Client: A proline sits within a strand at the site on my target, a cohesin domain-containing protein from unclassified Acidobacteriota.

The target sequence is: MRVGSGPYTVPISVAGASRLSTITISVTYNPALVRVRSVQEGTFMRQGGIAPAFNSQVDEKSGRIDIVITRPGDQTGASTAGLLAAILLEPLAAGTGSLAVTGSATVPGGASAPLQFLPAGITVR

My starting nanobody is: DVQLQASGGGSVQAGGSLRLSCVASQNIDIDLFAGWYRQVPGSQRERVALIQFDDIEYAGSVEGRFTISRDNAKNSIYLQMNNLKPEDSAVYYCRALASRFYWGQGTQVTVSS

Modelled complex:
């Protein structure tokens, strides 16, 4: 990313999923390097024509994004792979940091399903 | 895996028009991201026209001359290029988002003076 360039899209995705009903995502970032312009819903949790509940909160002071996506009343769940969310970032200052992503998920009925995300390095010039 | 097929390039005289197309082999998240980039030999790829959700951005050198559009039903991204100039000569690449970003293979645009 370059300071003064337009916003950059960072995808948050899942692969190898089996019947996910609720997903909670926590993203940490360095708020001195980037500002969150928006958090947009991806299409993974819309599988089968479901309209999920998508809620996000950004704490710019601490550099934290919390996302909860729920498929209300669905007994099928969402499977395989797809985009959970997209984060639009605006670079503020030159530097190196990371975009750390953690999360958890449940299947219909409430049993947990593990999720794994790789941290992303962010370099602003 | 998604494959993006870019087409519509060619040779034109300055002042001419071309329309680039990019067709995805599978559904893409076209509402969130659609992009055209270009590259001349020895340079980095540069942003030409991007749609990021509701935001549309053009490089200053093409604003007013190029128009990006998309057609969700056809999984397609377009670039209408009008009033072409020799400095617009490059390989044009589309970029789309599904579970991750994908690049098209490129289509050559050559503008003669």
């Amino acid at each position: 990313m370059r300071v003064g360039s337009g916003p950059y899209t960072v995808p948050i995705s899942v692969a190898g999923a089996s019947r996910l009903s609720t997903i909670t995502i926590s993203v940490t970032y360095n708020p001195a390097l980037v500002r969150v312009r928006s958090v947009q819903e991806g299409t993974f949790m819309r599988q089968g024509g479901i309209a999920p509940a998508f809620n996000s909160q950004v704490d710019e002071k601490s550099g934290r994004i919390d996302i909860v996506i729920t498929r209300p009343g669905d007994q099928t769940g969402a499977s395989t792979a797809g985009l959970l969310a997209a984060i639009l970032l605006e670079p503020l200052a030159a530097g190196t940091g990371s975009l750390a992503v953690t999360g958890s998920a449940t299947v219909p009925g409430g049993a947990s399903a593990p999720l794994q995300f790789l941290p992303a390095g962010i370099t602003v010039r | 895996d998604v494959q993006l097929q870019a087409s519509g390039g060619g040779s034109v005289q300055a002042g001419g028009s071309l329309r680039l197309s990019c067709v995805a082999s599978q559904n893409i998240d076209i509402d969130l991201f659609a992009g055209w980039y270009r590259q001349v030999p020895g340079s980095q790829r540069e942003r030409v026209a991007l749609i990021q959700f509701d935001d549309i951005e053009y490089a200053g050198s093409v604003e007013g001359r190029f128009t990006i559009s998309r057609d969700n039903a056809k999984n397609s991204i377009y670039l209408q290029m009008n009033n072409l100039k020799p400095e617009d000569s490059a390989v044009y690449y589309c970029r789309a988002l599904a579970s991750r970003f994908y690049w098209g293979q490129g289509t050559q645009v050559t503008v003669s003076s």

Consultant: That is the target's P11, numbering sequentially along each chain, without an antibody scheme. Every structure and outcome here comes from computation, not from an assay. Mutations are all in the binder, and each candidate is compared with the baseline, the best design so far.

Client: What does F101Y in CDR3 do?

Consultant: It is predicted to be neutral. Both rings rest on target T9 and P11. Tyrosine adds a hydrogen bond to the T9 backbone without evident benefit, so F101 stays.

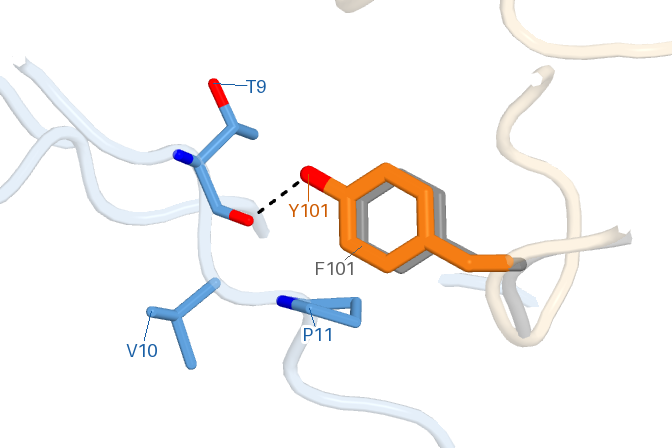
F101Y beside target T9, V10 and P11, with the old side chain gray, the new one orange and the target blue. The close-ups each come from a single predicted structure, whose polar contacts are dashed; the text goes by what most predictions agree on, which may be fewer bonds.

Client: And Q52Y in CDR2?

Consultant: Predicted affinity falls sharply. Glutamine lies against target L88 and hydrogen-bonds to T9 and the backbone of P7 and T9. Tyrosine yields no reliable complex, perhaps because a rigid ring cannot reproduce the amide's bonding geometry.

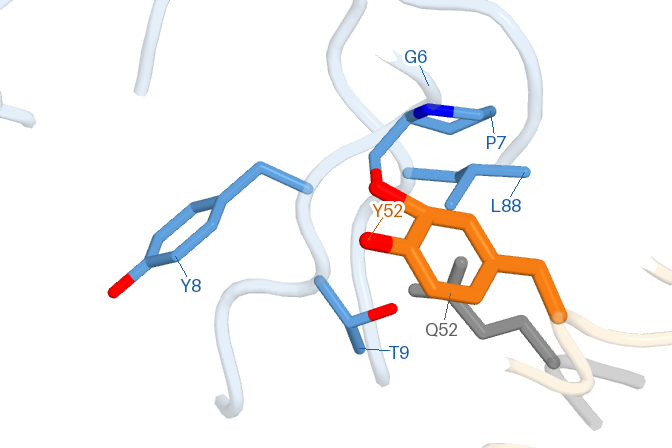
Q52Y with target G6, P7, Y8, T9 and L88.

Client: What about F53L/F101V?

Consultant: The pair is predicted to be strongly deleterious. It removes the CDR2 ring touching target Q40 and the CDR3 ring covering T9 and P11. The binder cannot be placed with confidence, and neither mutation can be singled out.

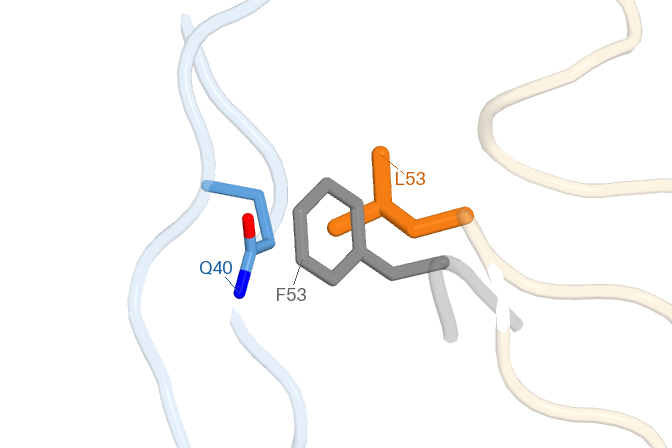
F53L overlaid on the baseline pose near target Q40.

Client: How does L97V in CDR3 fare?

Consultant: It underperforms badly in silico. Leucine contacts target P11 and L83, whereas valine gives no trustworthy pose. The shorter side chain may fail to span this nonpolar patch.

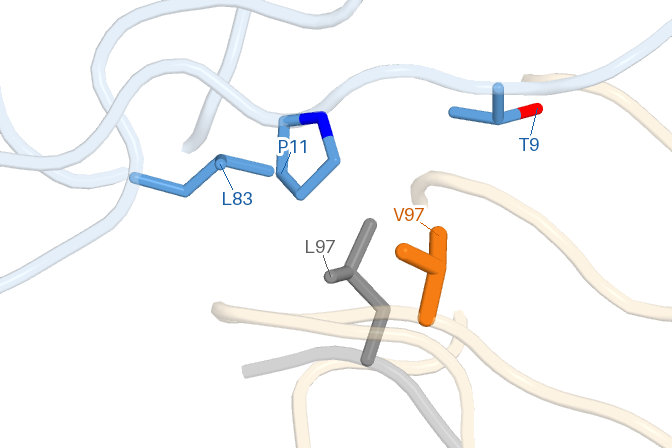
L97V with target T9, P11 and L83.

Client: And D54G in CDR2?

Consultant: Predicted affinity rises, making this the baseline. Neither residue touches the target consistently, but neighboring F53 gains contact with target T9 and I87. Glycine's flexibility may let that ring settle in. The gain comes despite binder R47 losing its hydrogen bond to the P7 backbone, and binder D55 its salt bridge to target R37.

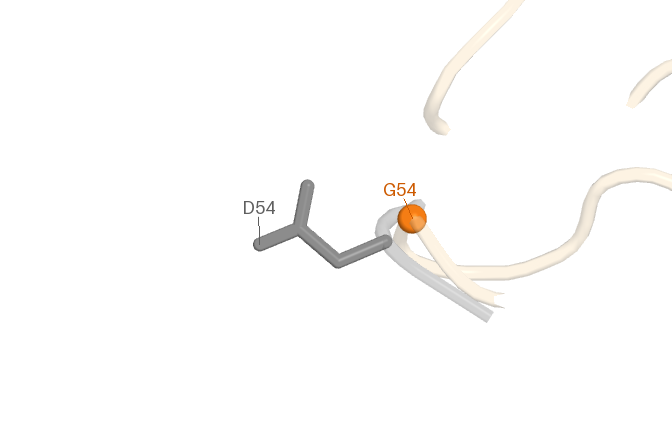
D54G, with no target residue near enough to draw.

Client: What does F53L do alone on this baseline?

Consultant: It causes a steep drop in predicted affinity. Phenylalanine now covers target T9, S38, Q40, A86, I87 and L88, while leucine leaves the binding mode uncertain. That broad surface seems to need more than hydrophobicity.

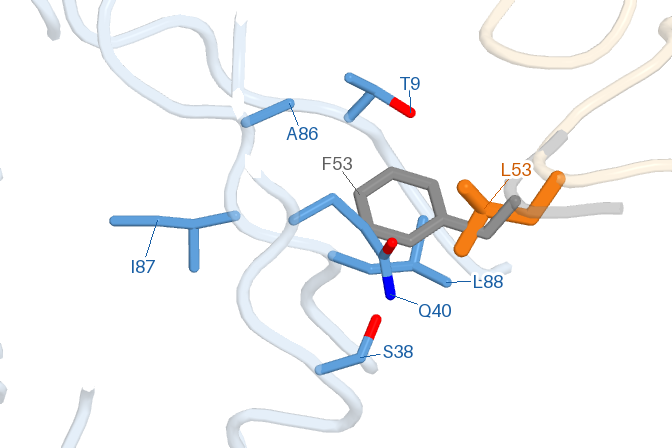
F53L among target T9, S38, Q40, A86, I87 and L88.

Client: How about L32F in CDR1?

Consultant: It underperforms in silico. Leucine touches target Q40 and A86, and phenylalanine extends to E41, G42 and L83 as well. Binder R47 also bonds to the target's S5 and P7 backbone, and binder E57 meets P7. These added contacts don't explain the decline.

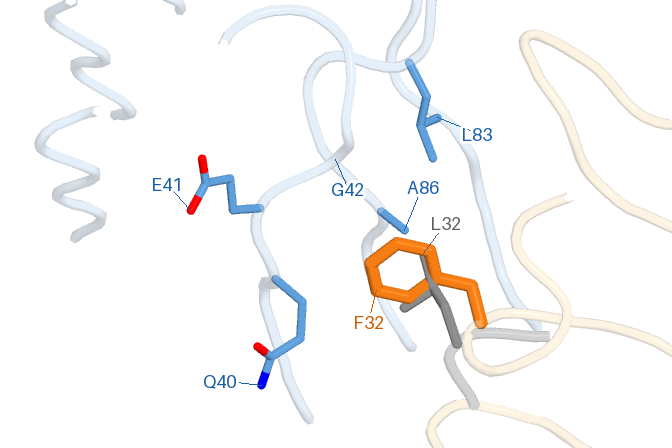
L32F with target Q40, E41, G42, L83 and A86.

Client: And L32W?

Consultant: Predicted affinity falls a long way. Tryptophan keeps target Q40 and A86, reaches E41 and hydrogen-bonds to its backbone, while binder R47 regains its P7 bond. A ring here may shift the binder into a less favorable seating.

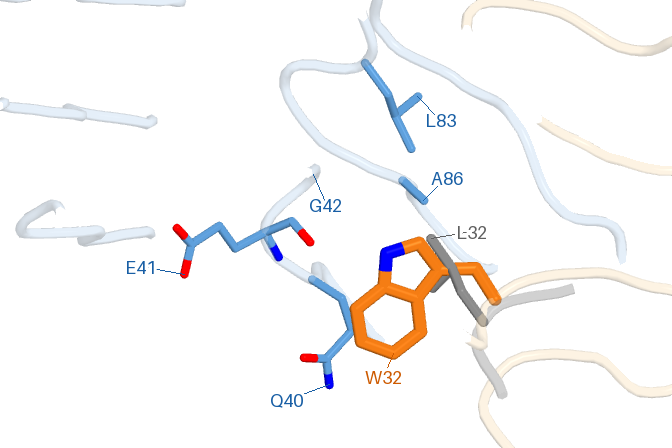
L32W beside target Q40, E41, G42, L83 and A86.

Client: What happens with F53M?

Consultant: It is predicted to be deleterious. Methionine retains target Q40, A86, I87 and L88 but gives up T9 and S38, although binder R47 recovers its P7 bond. As with leucine, an aliphatic chain appears a poor substitute for the flat aromatic face.

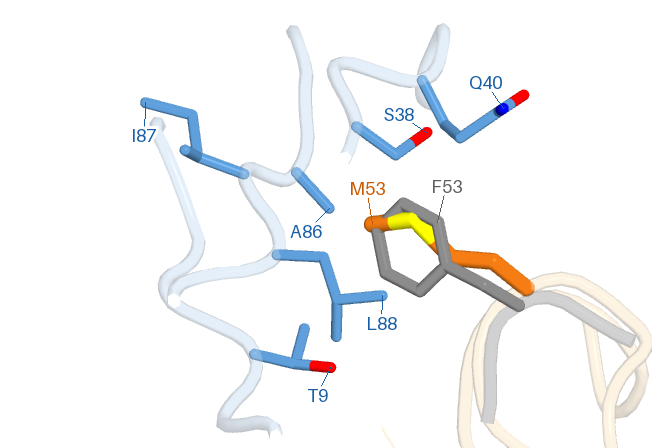
F53M among target T9, S38, Q40, A86, I87 and L88.

Client: And L32M/F101V?

Consultant: This candidate underperforms by a wide margin in silico. It alters the side chain against target Q40 and A86 along with the one over T9 and P11, and no dependable pose emerges. F101V appears in both pairs that lose their pose, but its own effect is not isolated.

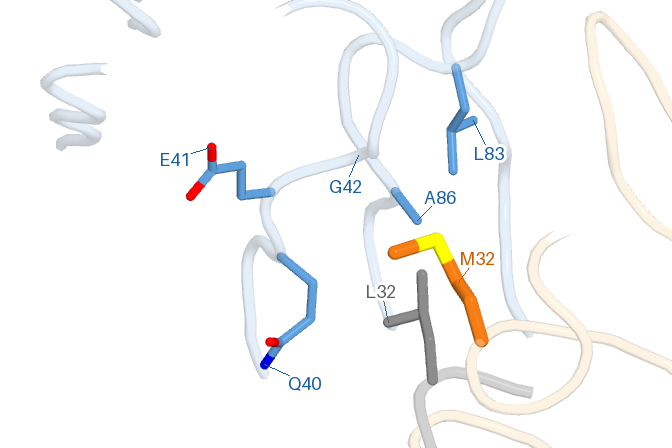
L32M with target Q40, E41, G42, L83 and A86.

Client: What does Q52T do?

Consultant: Predicted affinity drops heavily. Threonine still touches target L88, but the hydrogen bonds to P7 and T9 vanish, and binder F53 loses T9 too. Though polar, threonine is probably too short to reach glutamine's partners.

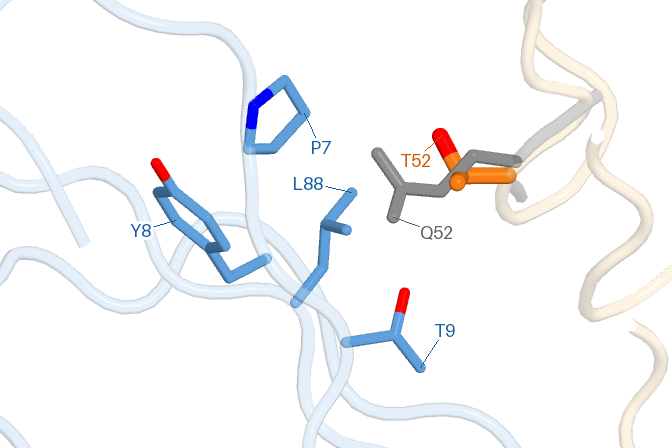
Q52T with target P7, Y8, T9 and L88.

Client: How about F33T in CDR1?

Consultant: The predicted effect is neutral, so F33 remains. Threonine keeps the contact with target T9 and adds a hydrogen bond to it. Binder Q52 gains contact with P7 while F101 loses P11, changes that may offset each other.

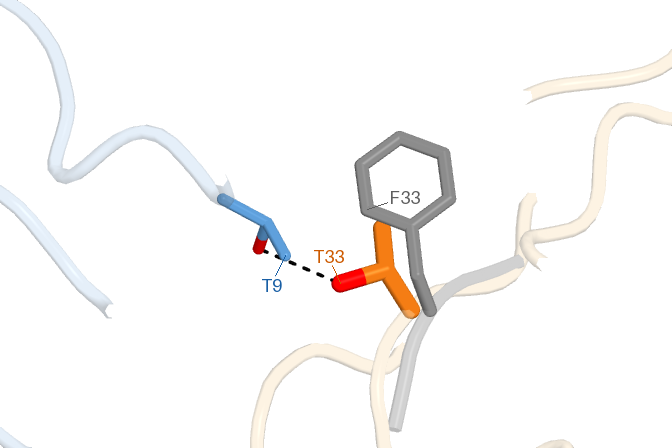
F33T beside target T9.

Client: And L32H?

Consultant: It is predicted to be severely deleterious. Histidine keeps target A86 and bonds to the E41 backbone but loses Q40, while binder R47 picks up G6 and the P7 backbone. All three rings reach E41 and score below leucine, suggesting that shape matters more here than extra bonds.

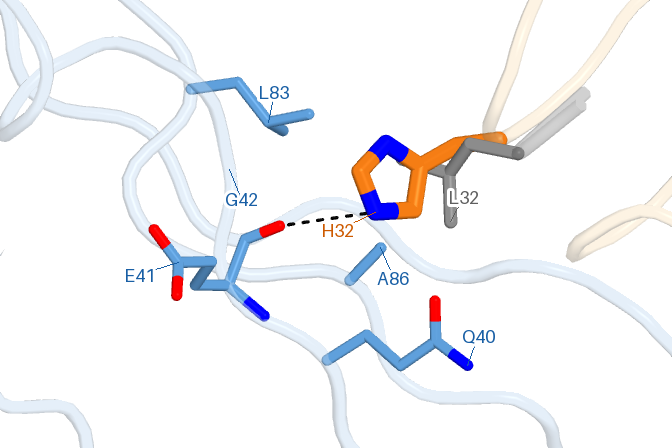
L32H with target Q40, E41, G42, L83 and A86.

Client: What about E57T in CDR2?

Consultant: It outperforms the baseline in silico and replaces it. Glutamate only grazes target G6, and threonine has no persistent contact. Binder Q52 now rests against P7, so the benefit may be indirect, though F33T gains that same contact without improving.

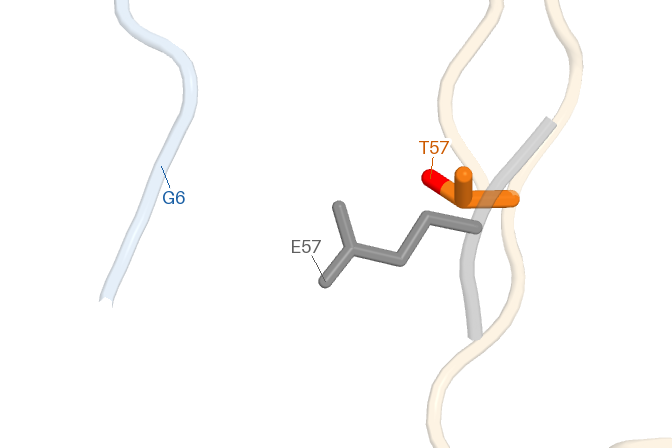
E57T near target G6.

Client: And D29E/S99D?

Consultant: Together they are predicted to be beneficial, and both join the baseline. In CDR1, D29's salt bridge to target R46 gives way to the longer E29 lying against G42, T43 and L83, with hydrogen bonds to T43's side chain and backbone. In CDR3, D99 keeps serine's backbone bond to target S13 and its contact with G82. Binder L32 loses A86. The new contacts belong to E29, but the credit cannot be divided between the mutations.

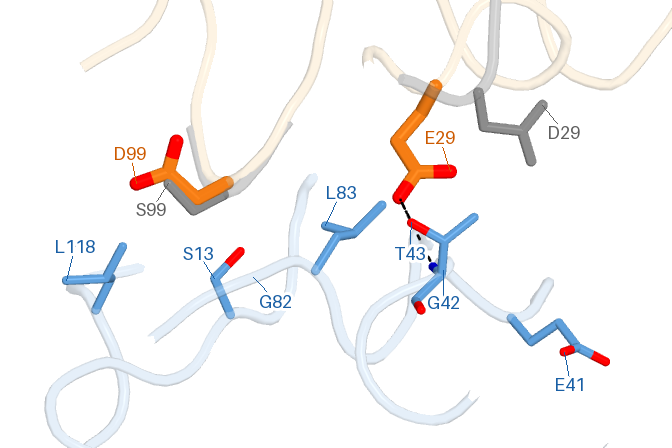
D29E/S99D with target S13, E41, G42, T43, G82, L83 and L118.

Client: How does L97D fare?

Consultant: Predicted affinity plunges, and no convincing complex forms. Aspartate would put a charge where leucine meets target P11 and L83, which is generally costly on a nonpolar surface. Taken with valine, this suggests the position needs both length and hydrophobicity.

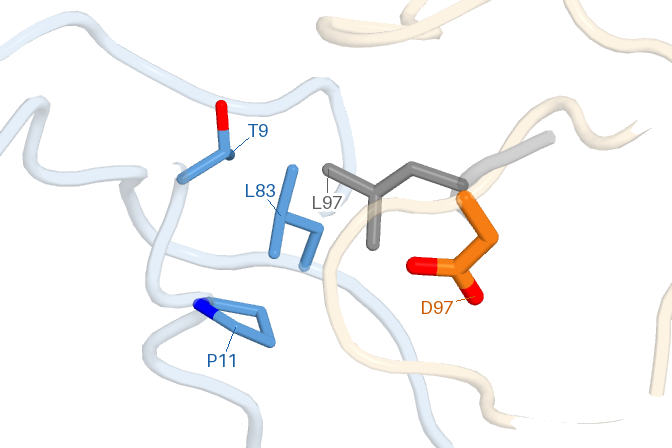
L97D overlaid on the baseline pose near target T9, P11 and L83.

Client: And Q52V?

Consultant: It underperforms in silico, so glutamine stays. Valine merely brushes target T9 and L88, losing the contact with P7 and the hydrogen bonds to P7 and T9. Like tyrosine and threonine, it lacks the flexible amide this spot seems to suit.

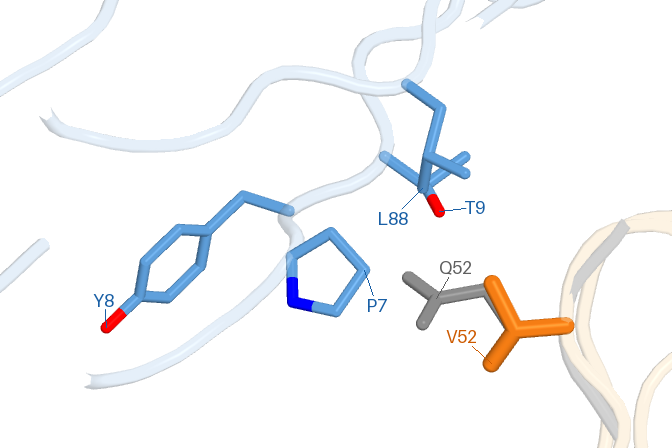
Q52V with target P7, Y8, T9 and L88.

Client: Which design comes out best overall?

Consultant: The one carrying D29E/D54G/E57T/S99D, which far outperforms the start in silico and has a confidently predicted interface.

Its sequence is: DVQLQASGGGSVQAGGSLRLSCVASQNIEIDLFAGWYRQVPGSQRERVALIQFGDITYAGSVEGRFTISRDNAKNSIYLQMNNLKPEDSAVYYCRALADRFYWGQGTQVTVSS

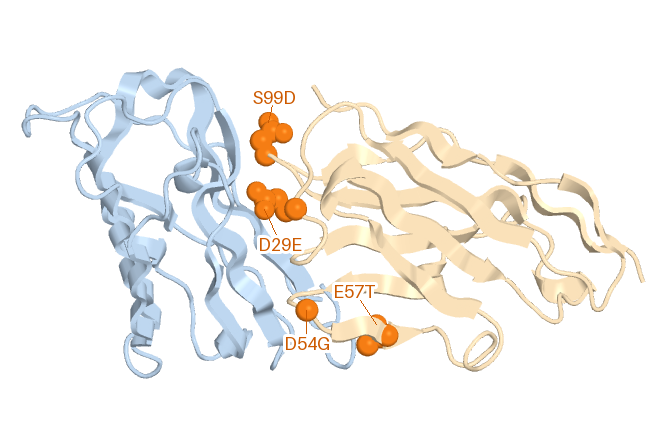
The whole final complex, with the target pale blue, the binder pale orange and side chains that differ from the start as orange spheres.

Client: So what does this target want from a binder?

Consultant: The predictions favor three anchors: glutamine at binder position 52 to hydrogen-bond with target P7 and T9, phenylalanine at 53 to cover the surface around Q40 and A86 to L88, and leucine at 97 against P11 and L83.

Around them, they favor leucine at 32 beside target Q40 and an aromatic ring at 101 over T9 and P11, while 33 tolerates phenylalanine or threonine. Glutamate at 29, reaching target T43, is favored together with aspartate at 99, whose backbone bonds to S13. Just off the interface, glycine at 54 and threonine at 57 are preferred to the original acidic residues.

The predictions argue against rings at 32, short or aromatic replacements at 52, leucine or methionine at 53, and a shortened or charged side chain at 97. An extra hydrogen bond or contact does not by itself mean higher predicted affinity.